The target was a glycosyltransferase family 2 protein from Bacteroidaceae.

Target sequence: MNTPLVSIIIPAYNATEYIEAMLDCIIGQTYKNIEVILINDGSTDDTLDKIQKYASLDSRIVVLDVPNGGVSHARNLGIKRAKEENLLFFFDSDDIVDAYAVEHCINYMASNHTPCGHLWV

Starting nanobody, numbered sequentially along the chain: QVQLQESGGGLVQAGGSLRLSCAASGSNMEIFFDDWDRQAPGKQRELVATIRPNGSTSYADSVKGRFTISRDNAKNTVYLQMNSLKPEDTAVYYCNAWLEGGKPILKGYWGQGTQVTVSS

Predicted starting complex, target first:
Amino acid sequence: MNTPLVSIIIPAYNATEYIEAMLDCIIGQTYKNIEVILINDGSTDDTLDKIQKYASLDSRIVVLDVPNGGVSHARNLGIKRAKEENLLFFFDSDDIVDAYAVEHCINYMASNHTPCGHLWV
Amino acid sequence: QVQLQESGGGLVQAGGSLRLSCAASGSNMEIFFDDWDRQAPGKQRELVATIRPNGSTSYADSVKGRFTISRDNAKNTVYLQMNSLKPEDTAVYYCNAWLEGGKPILKGYWGQGTQVTVSS
């Protein structure tokens, strides 16, 4: 079965309370062929320090460290960074998802030819 | 410390032209210019033009055929040539660039912007 690369776009702004739990969910996904594009949208707390630690431990994670421009601008930077042909998943920095979330969405789409809630093409 | 300084804005009548410049300073590390964006009062920031590392360019539909992005790596400068200007081009224009050093962190920079005002 083909396992296309999935780009996971996560904007983060002052997310110190939530970001570690969210990233634990993402790195623990059963679907392994992912890139994680984290956009530190000019956080003023220790969000960047936490994101940087995760990125040093998991080579699938890349961080865009930018001046604050708002969530829509941050999301667009992530979209631009992702490879054009990748399937896109969007998560907020405070989302909690089970370990099968990406795999199930990909399998559902392949079986039914319909997108699922987090997927964007 | 990278700093980007935009210049070349001003007041111009509709149909006129301006050339914006964005000069980078403060780092020996390789800088990659990326975009010109603009923001009109009360509107969201909008992508205007992109130049990629391989030199290819792309443009917003509203500016295709009128605007040209280019760069001069020897001068650490990116340009936006704006022809056939319209009042709806009135905005603050920003350039951006990246320090592409090591994974996993890419630092992005924007300048403070230069005002372009197009009168009818």

All structures and outcomes here were computed predictions, with nothing measured in a laboratory.

The P104R variant, altered in CDR3, was built from the starting design and was predicted to be by far the stronger binder. Proline had rested against target A55 and made a main-chain hydrogen bond with V63. Arginine kept that bond, added hydrogen bonds to the backbone of target A55 and I61, and lay against S59 and V62. Its long side chain probably helped by reaching backbone oxygens to which proline could donate nothing. This variant became the template, the best design so far, on which further trials were built.

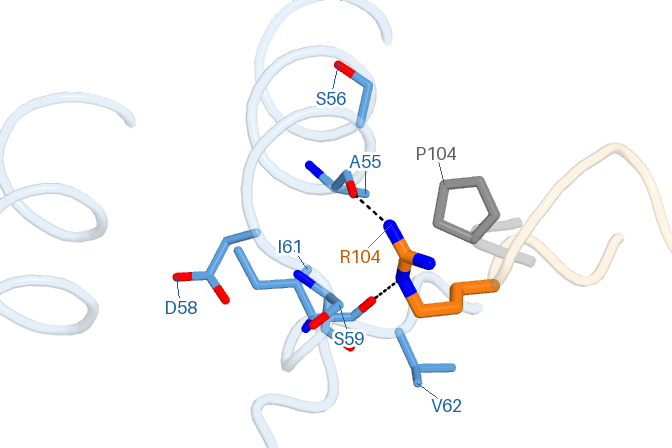
P104R, with the old side chain in gray, the new one in orange, and target A55, S59, I61, V62 and their neighbours in blue. The close-ups each come from a single predicted structure, whose polar contacts are dashed; some don't hold up in repeat predictions, and the text doesn't count them.

With F33W in CDR1, the complex was predicted to be much less stable. Phenylalanine had made no lasting contact, whereas tryptophan met target R81. Meanwhile, binder D34 lost its salt bridge to target K80, and binder W110 left target P67 and H73. Accommodating the larger ring may have shifted the binder at the expense of better contacts.

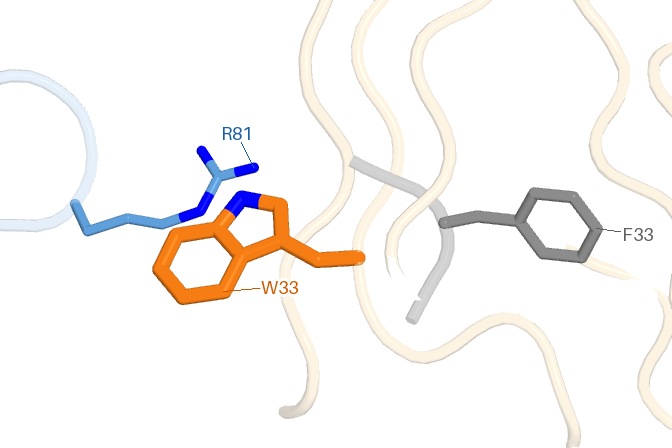
F33W beside target R81, with the old binder laid onto the new pose.

L106I, in CDR3, gave a worse predicted binder. Both isomers touched target L64 and made main-chain hydrogen bonds with V63 and D65, as adjacent strands of a sheet do. The only loss was the bond from binder R104 to the backbone of target I61. Isoleucine branches closer to the main chain, which might have disturbed the local fit.

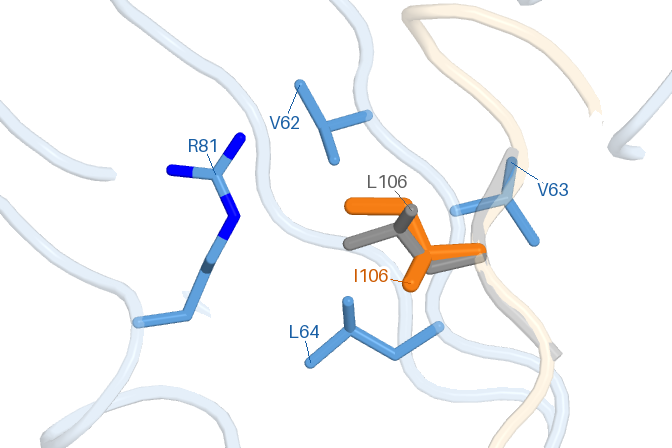
L106I with target V62, V63, L64 and R81.

Judged against the template, W98Y in CDR3 greatly diminished predicted binding. Tryptophan had covered target L64 and V66, while tyrosine sat against V66 and L77. Binder I105 lost target V63, and binder W110 traded target V66 and L77 for N68 and G69. The smaller, more polar ring seemed unable to hold the same seat on this hydrophobic patch.

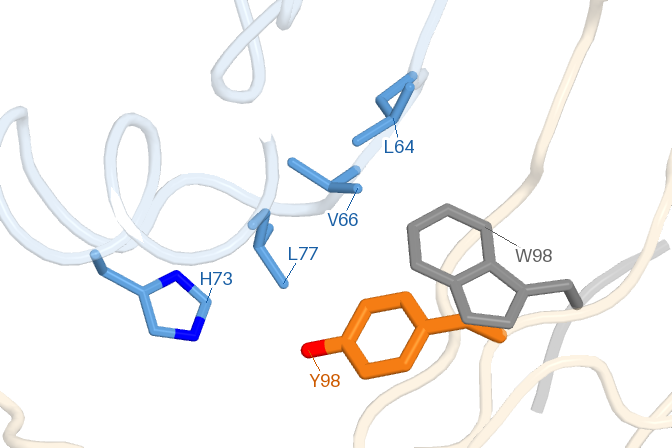
W98Y with target L64, V66, H73 and L77.

When R52F in CDR2 and L106I were introduced together, the prediction was much looser binding. Binder R52 had no regular partner, and L106 had lain along the target strand. The variant could not be placed reliably on the target, so there were no new contacts to interpret. L106I had already hurt alone, but R52F was never tested separately.

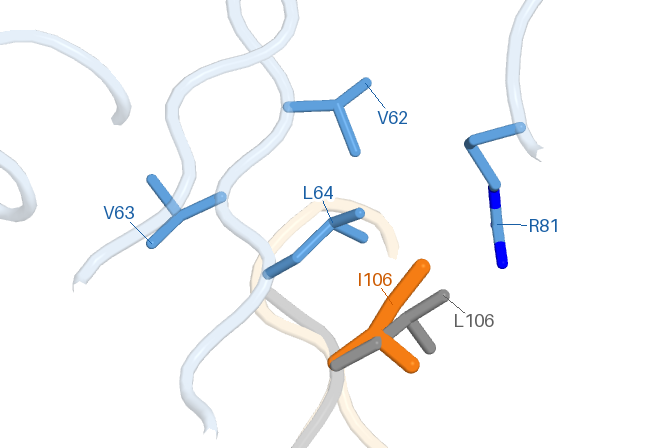
The L106I substitution of this pair, with target V62, V63, L64 and R81.

The W98M variant was built from the template and came out as the weaker binder in the prediction. Like tyrosine, methionine touched target V66 and L77 but let go of L64. Binder F32, F33 and T50 gained contacts around target K80 and R81, while the D34 salt bridge and some packing by binder I105 and W110 disappeared. Hydrophobicity alone apparently could not replace tryptophan's broad ring.

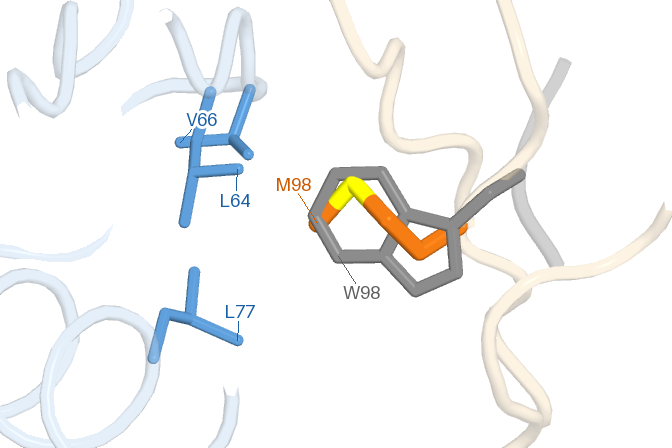
W98M with target L64, V66 and L77.

Once the binder acquired T50R in CDR2, the modelled complex was about as stable as before. Threonine had only grazed target K80, whereas arginine lay against it and hydrogen-bonded to its backbone. Binder N96 also bonded to that lysine, but binder W110 lost target H73. Gains and losses may have cancelled, and the template stayed unchanged.

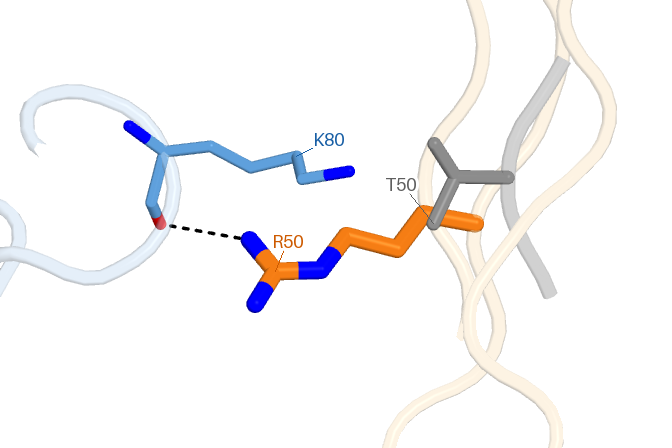
T50R beside target K80.

L106R made a worse binder in the prediction. The main-chain bonds to target V63 and D65 survived, but the contact with L64 vanished, and the new positive charge sat near target R81. Lost hydrophobic packing and charge repulsion were both plausible costs. Arginine had suited binder position 104, yet faced quite different surroundings only two residues along.

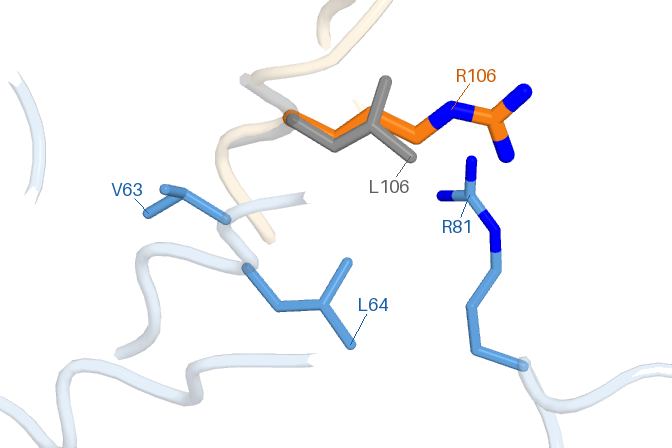
L106R with target V63, L64 and R81.

Relative to the template, D34Q in CDR1 combined with L106E sharply reduced predicted binding. No dependable pose emerged. Glutamine removed the charge that had paired with target K80, and glutamate put a charge where leucine had met the nonpolar target L64. Either could have been harmful, and this trial could not separate them.

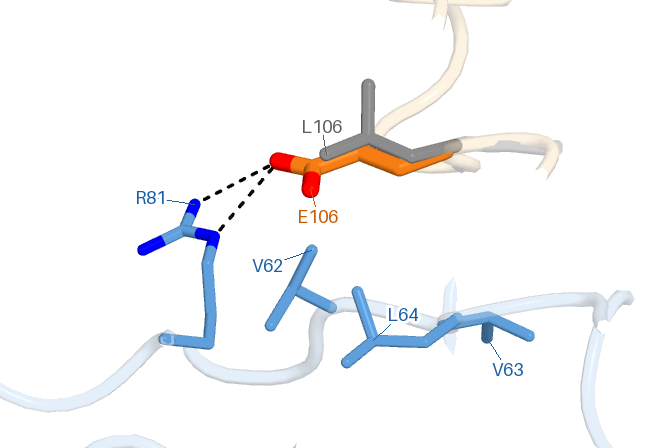
The L106E substitution of this pair, with target V62, V63, L64 and R81.

Introducing R104V led to far looser predicted binding, with no trustworthy placement on the target. Arginine had hydrogen-bonded to the backbone of target A55 and I61 and leaned on S59 and V62. Valine, like the original proline, is short and has no side-chain donor, supporting the inference that reach and hydrogen bonding mattered here.

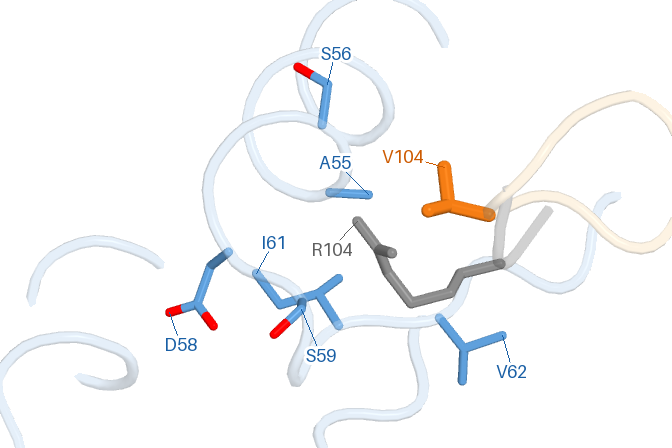
R104V with target A55, S59, I61, V62 and nearby residues.

A variant pairing F33W with T57L in CDR2 was predicted to be neither clearly stronger nor weaker than the template. Neither position engaged the target consistently, before or after. F33W alone had been very damaging, and the contacts did not explain why it was tolerated alongside T57L. The pair was not carried forward.

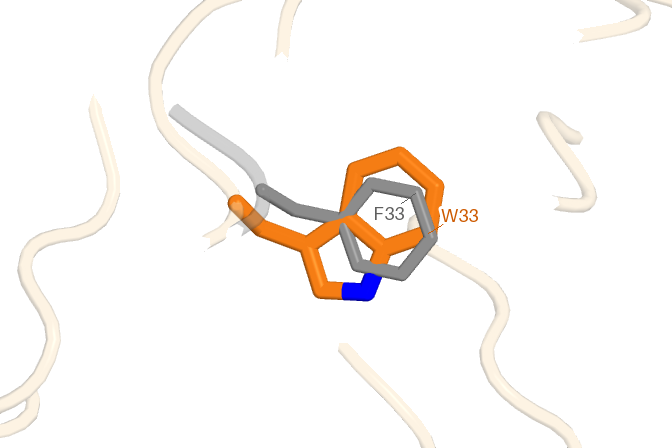
The F33W substitution of this pair, with no target residue close enough to draw.

With S56R in CDR2 and L106I, the complex was expected to be much less stable. Binder position 56 had no persistent contact in either form. Isoleucine kept leucine's contacts and added target V62, while binder R45 and W98 gained target H73 and L77, respectively. These gains did not account for the decline: more contacts need not mean a better interface.

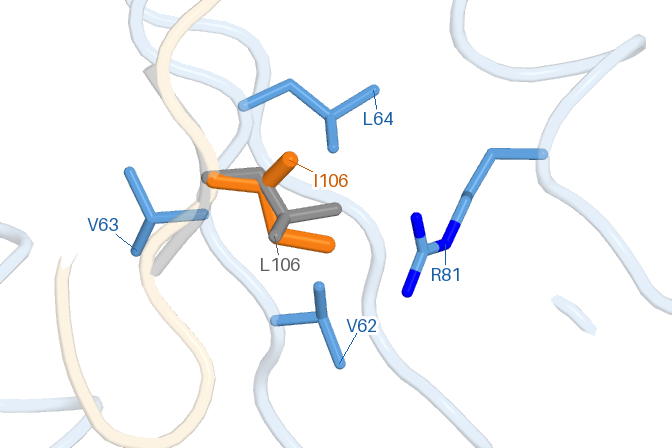
L106I in the variant also carrying S56R, with target V62, V63, L64 and R81.

D34E together with K103P in CDR3 gave a better predicted binder. Aspartate had formed a salt bridge with target K80, and the longer glutamate reached both K80 and R81. Binder position 103 made no sustained contact as lysine or proline, although proline could have stiffened the loop beside R104. Neither substitution was tested alone, so the credit belonged to the pair. Both joined P104R in the template.

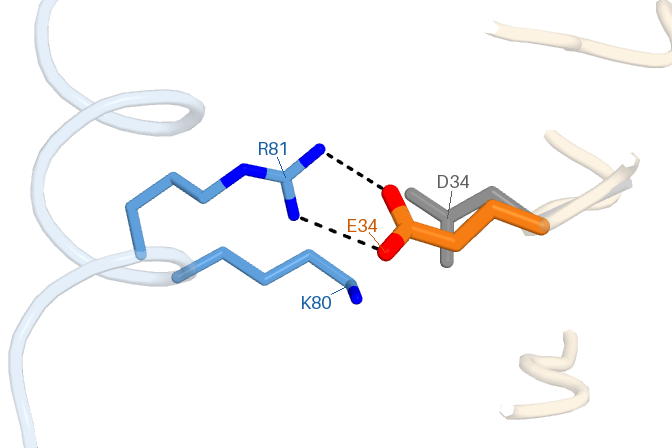
The D34E substitution of this pair, with target K80 and R81.

Judged against this new template, E34L with R104L greatly diminished computed binding, and the binder's position became uncertain. Leucine could reproduce neither glutamate's salt bridges to target K80 and R81 nor arginine's hydrogen bonds to the backbone of target A55, S59 and I61. Removing both polar anchors probably caused the decline, in unknown shares.

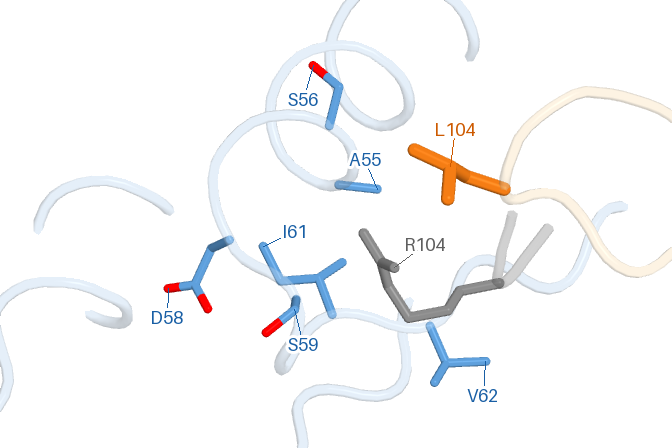
The R104L substitution of this pair, with target A55, S59, I61, V62 and their neighbours.

When G108H was introduced in CDR3, predicted binding became much looser. Glycine had made a main-chain hydrogen bond with target D65, but the histidine variant yielded no reliable arrangement to inspect. The close approach may have left no room for a side chain, or required a backbone shape that glycine adopts most easily.

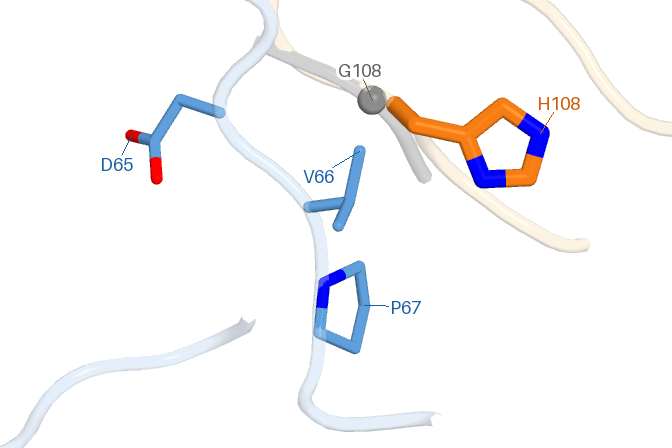
G108H with target D65, V66 and P67.

The L106V variant was built from the template and was predicted to be much the weaker binder. Leucine had touched target L64 while pairing its main chain with V63 and D65. With valine, no convincing complex emerged. Valine shares isoleucine's early branch and is shorter still, so the position seemed to need leucine's particular shape as well as its hydrophobicity.

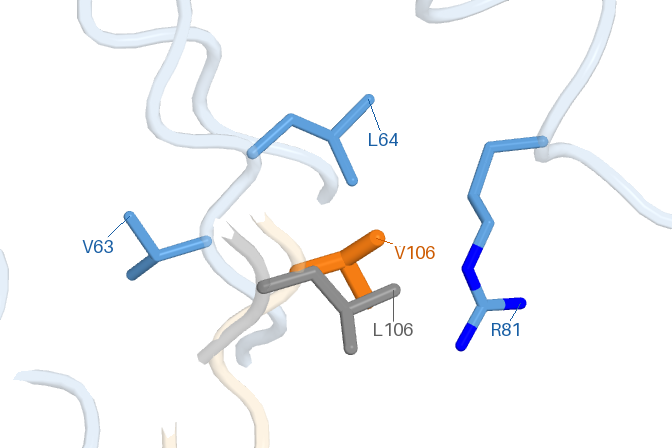
L106V with target V63, L64 and R81.

Once the binder acquired I105Y in CDR3, the modelled complex was more stable. Isoleucine had touched target Q52 and V63. Tyrosine gave up Q52, kept V63, and both lay against and hydrogen-bonded to target D65. Binder R104 also gained packing with target I61. A ring tipped with a hydroxyl seemed well suited to a nonpolar residue beside an acidic one. I105Y was added to the template.

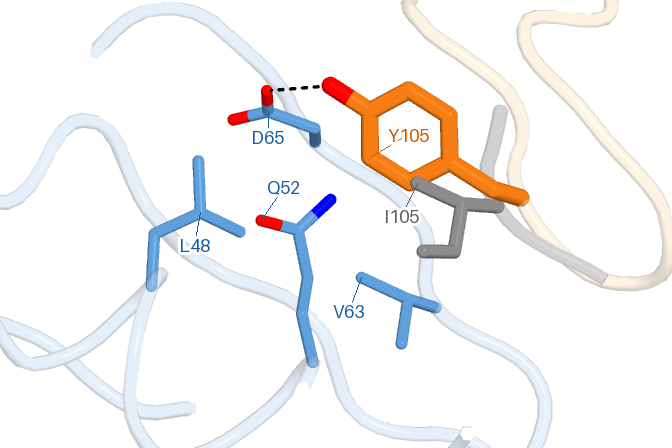
I105Y with target L48, Q52, V63 and D65.

L106I, made on this updated template, gave a far worse predicted binder. Both residues bonded to the main chain of target V63 and D65 and touched L64 and R81. Binder E34 and K107 gained salt bridges to target K80 and D65, respectively, but binder W98 slipped from target L64 to L77. The same exchange had accompanied W98Y and W98M, suggesting that coverage of L64 mattered more than the added charge pairs.

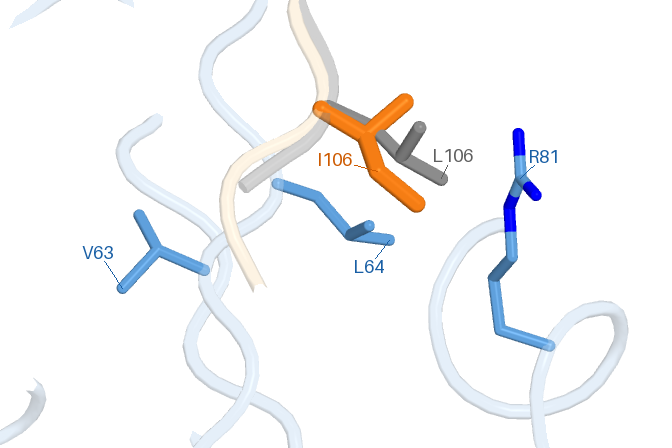
L106I with target V63, L64 and R81.

The best design overall carried D34E, K103P, P104R and I105Y. It was predicted to bind far better than the starting nanobody, with a confidently modelled interface.

Final sequence: QVQLQESGGGLVQAGGSLRLSCAASGSNMEIFFEDWDRQAPGKQRELVATIRPNGSTSYADSVKGRFTISRDNAKNTVYLQMNSLKPEDTAVYYCNAWLEGGPRYLKGYWGQGTQVTVSS

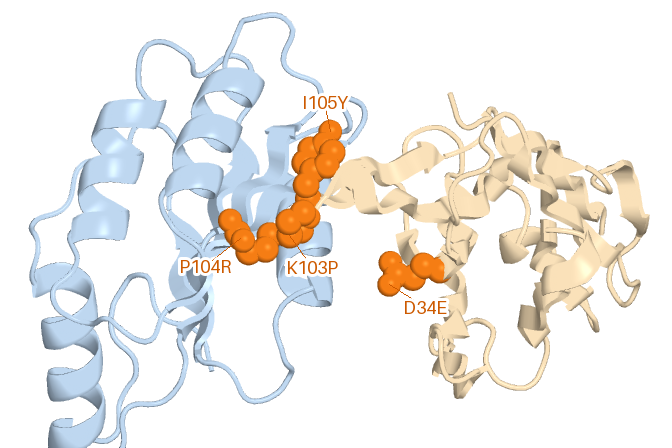
The whole final complex, with the target in pale blue, the binder in pale orange and the side chains that differ from the start as orange spheres.

For this target, the predictions favored a CDR3 lying alongside the target strand, with binder positions 104, 106 and 108 making main-chain hydrogen bonds to target V63 and D65. Position 104 did best with arginine, a long donor that reached the backbone of target A55, S59 and I61. Position 105 benefited from tyrosine's ring and hydroxyl, while 106 preferred leucine and 108 glycine. Beside this strand, the broad ring of binder W98 covered target L64 and V66, and binder W110, which was never varied, lay across target V66, P67, H73 and L77. The basic target residues K80 and R81 were met by the acidic binder residues E34 and D35, although glutamate's advantage was seen only together with K103P.

The predictions argued against early-branching or charged side chains at binder position 106, nonpolar ones at 104, smaller ones at 98 and bulk at 108. Removing the acid at 34 also looked risky, though it was tried only in pairs. Extra contacts from positions 33 and 50 brought no predicted gain when established ones were lost in exchange.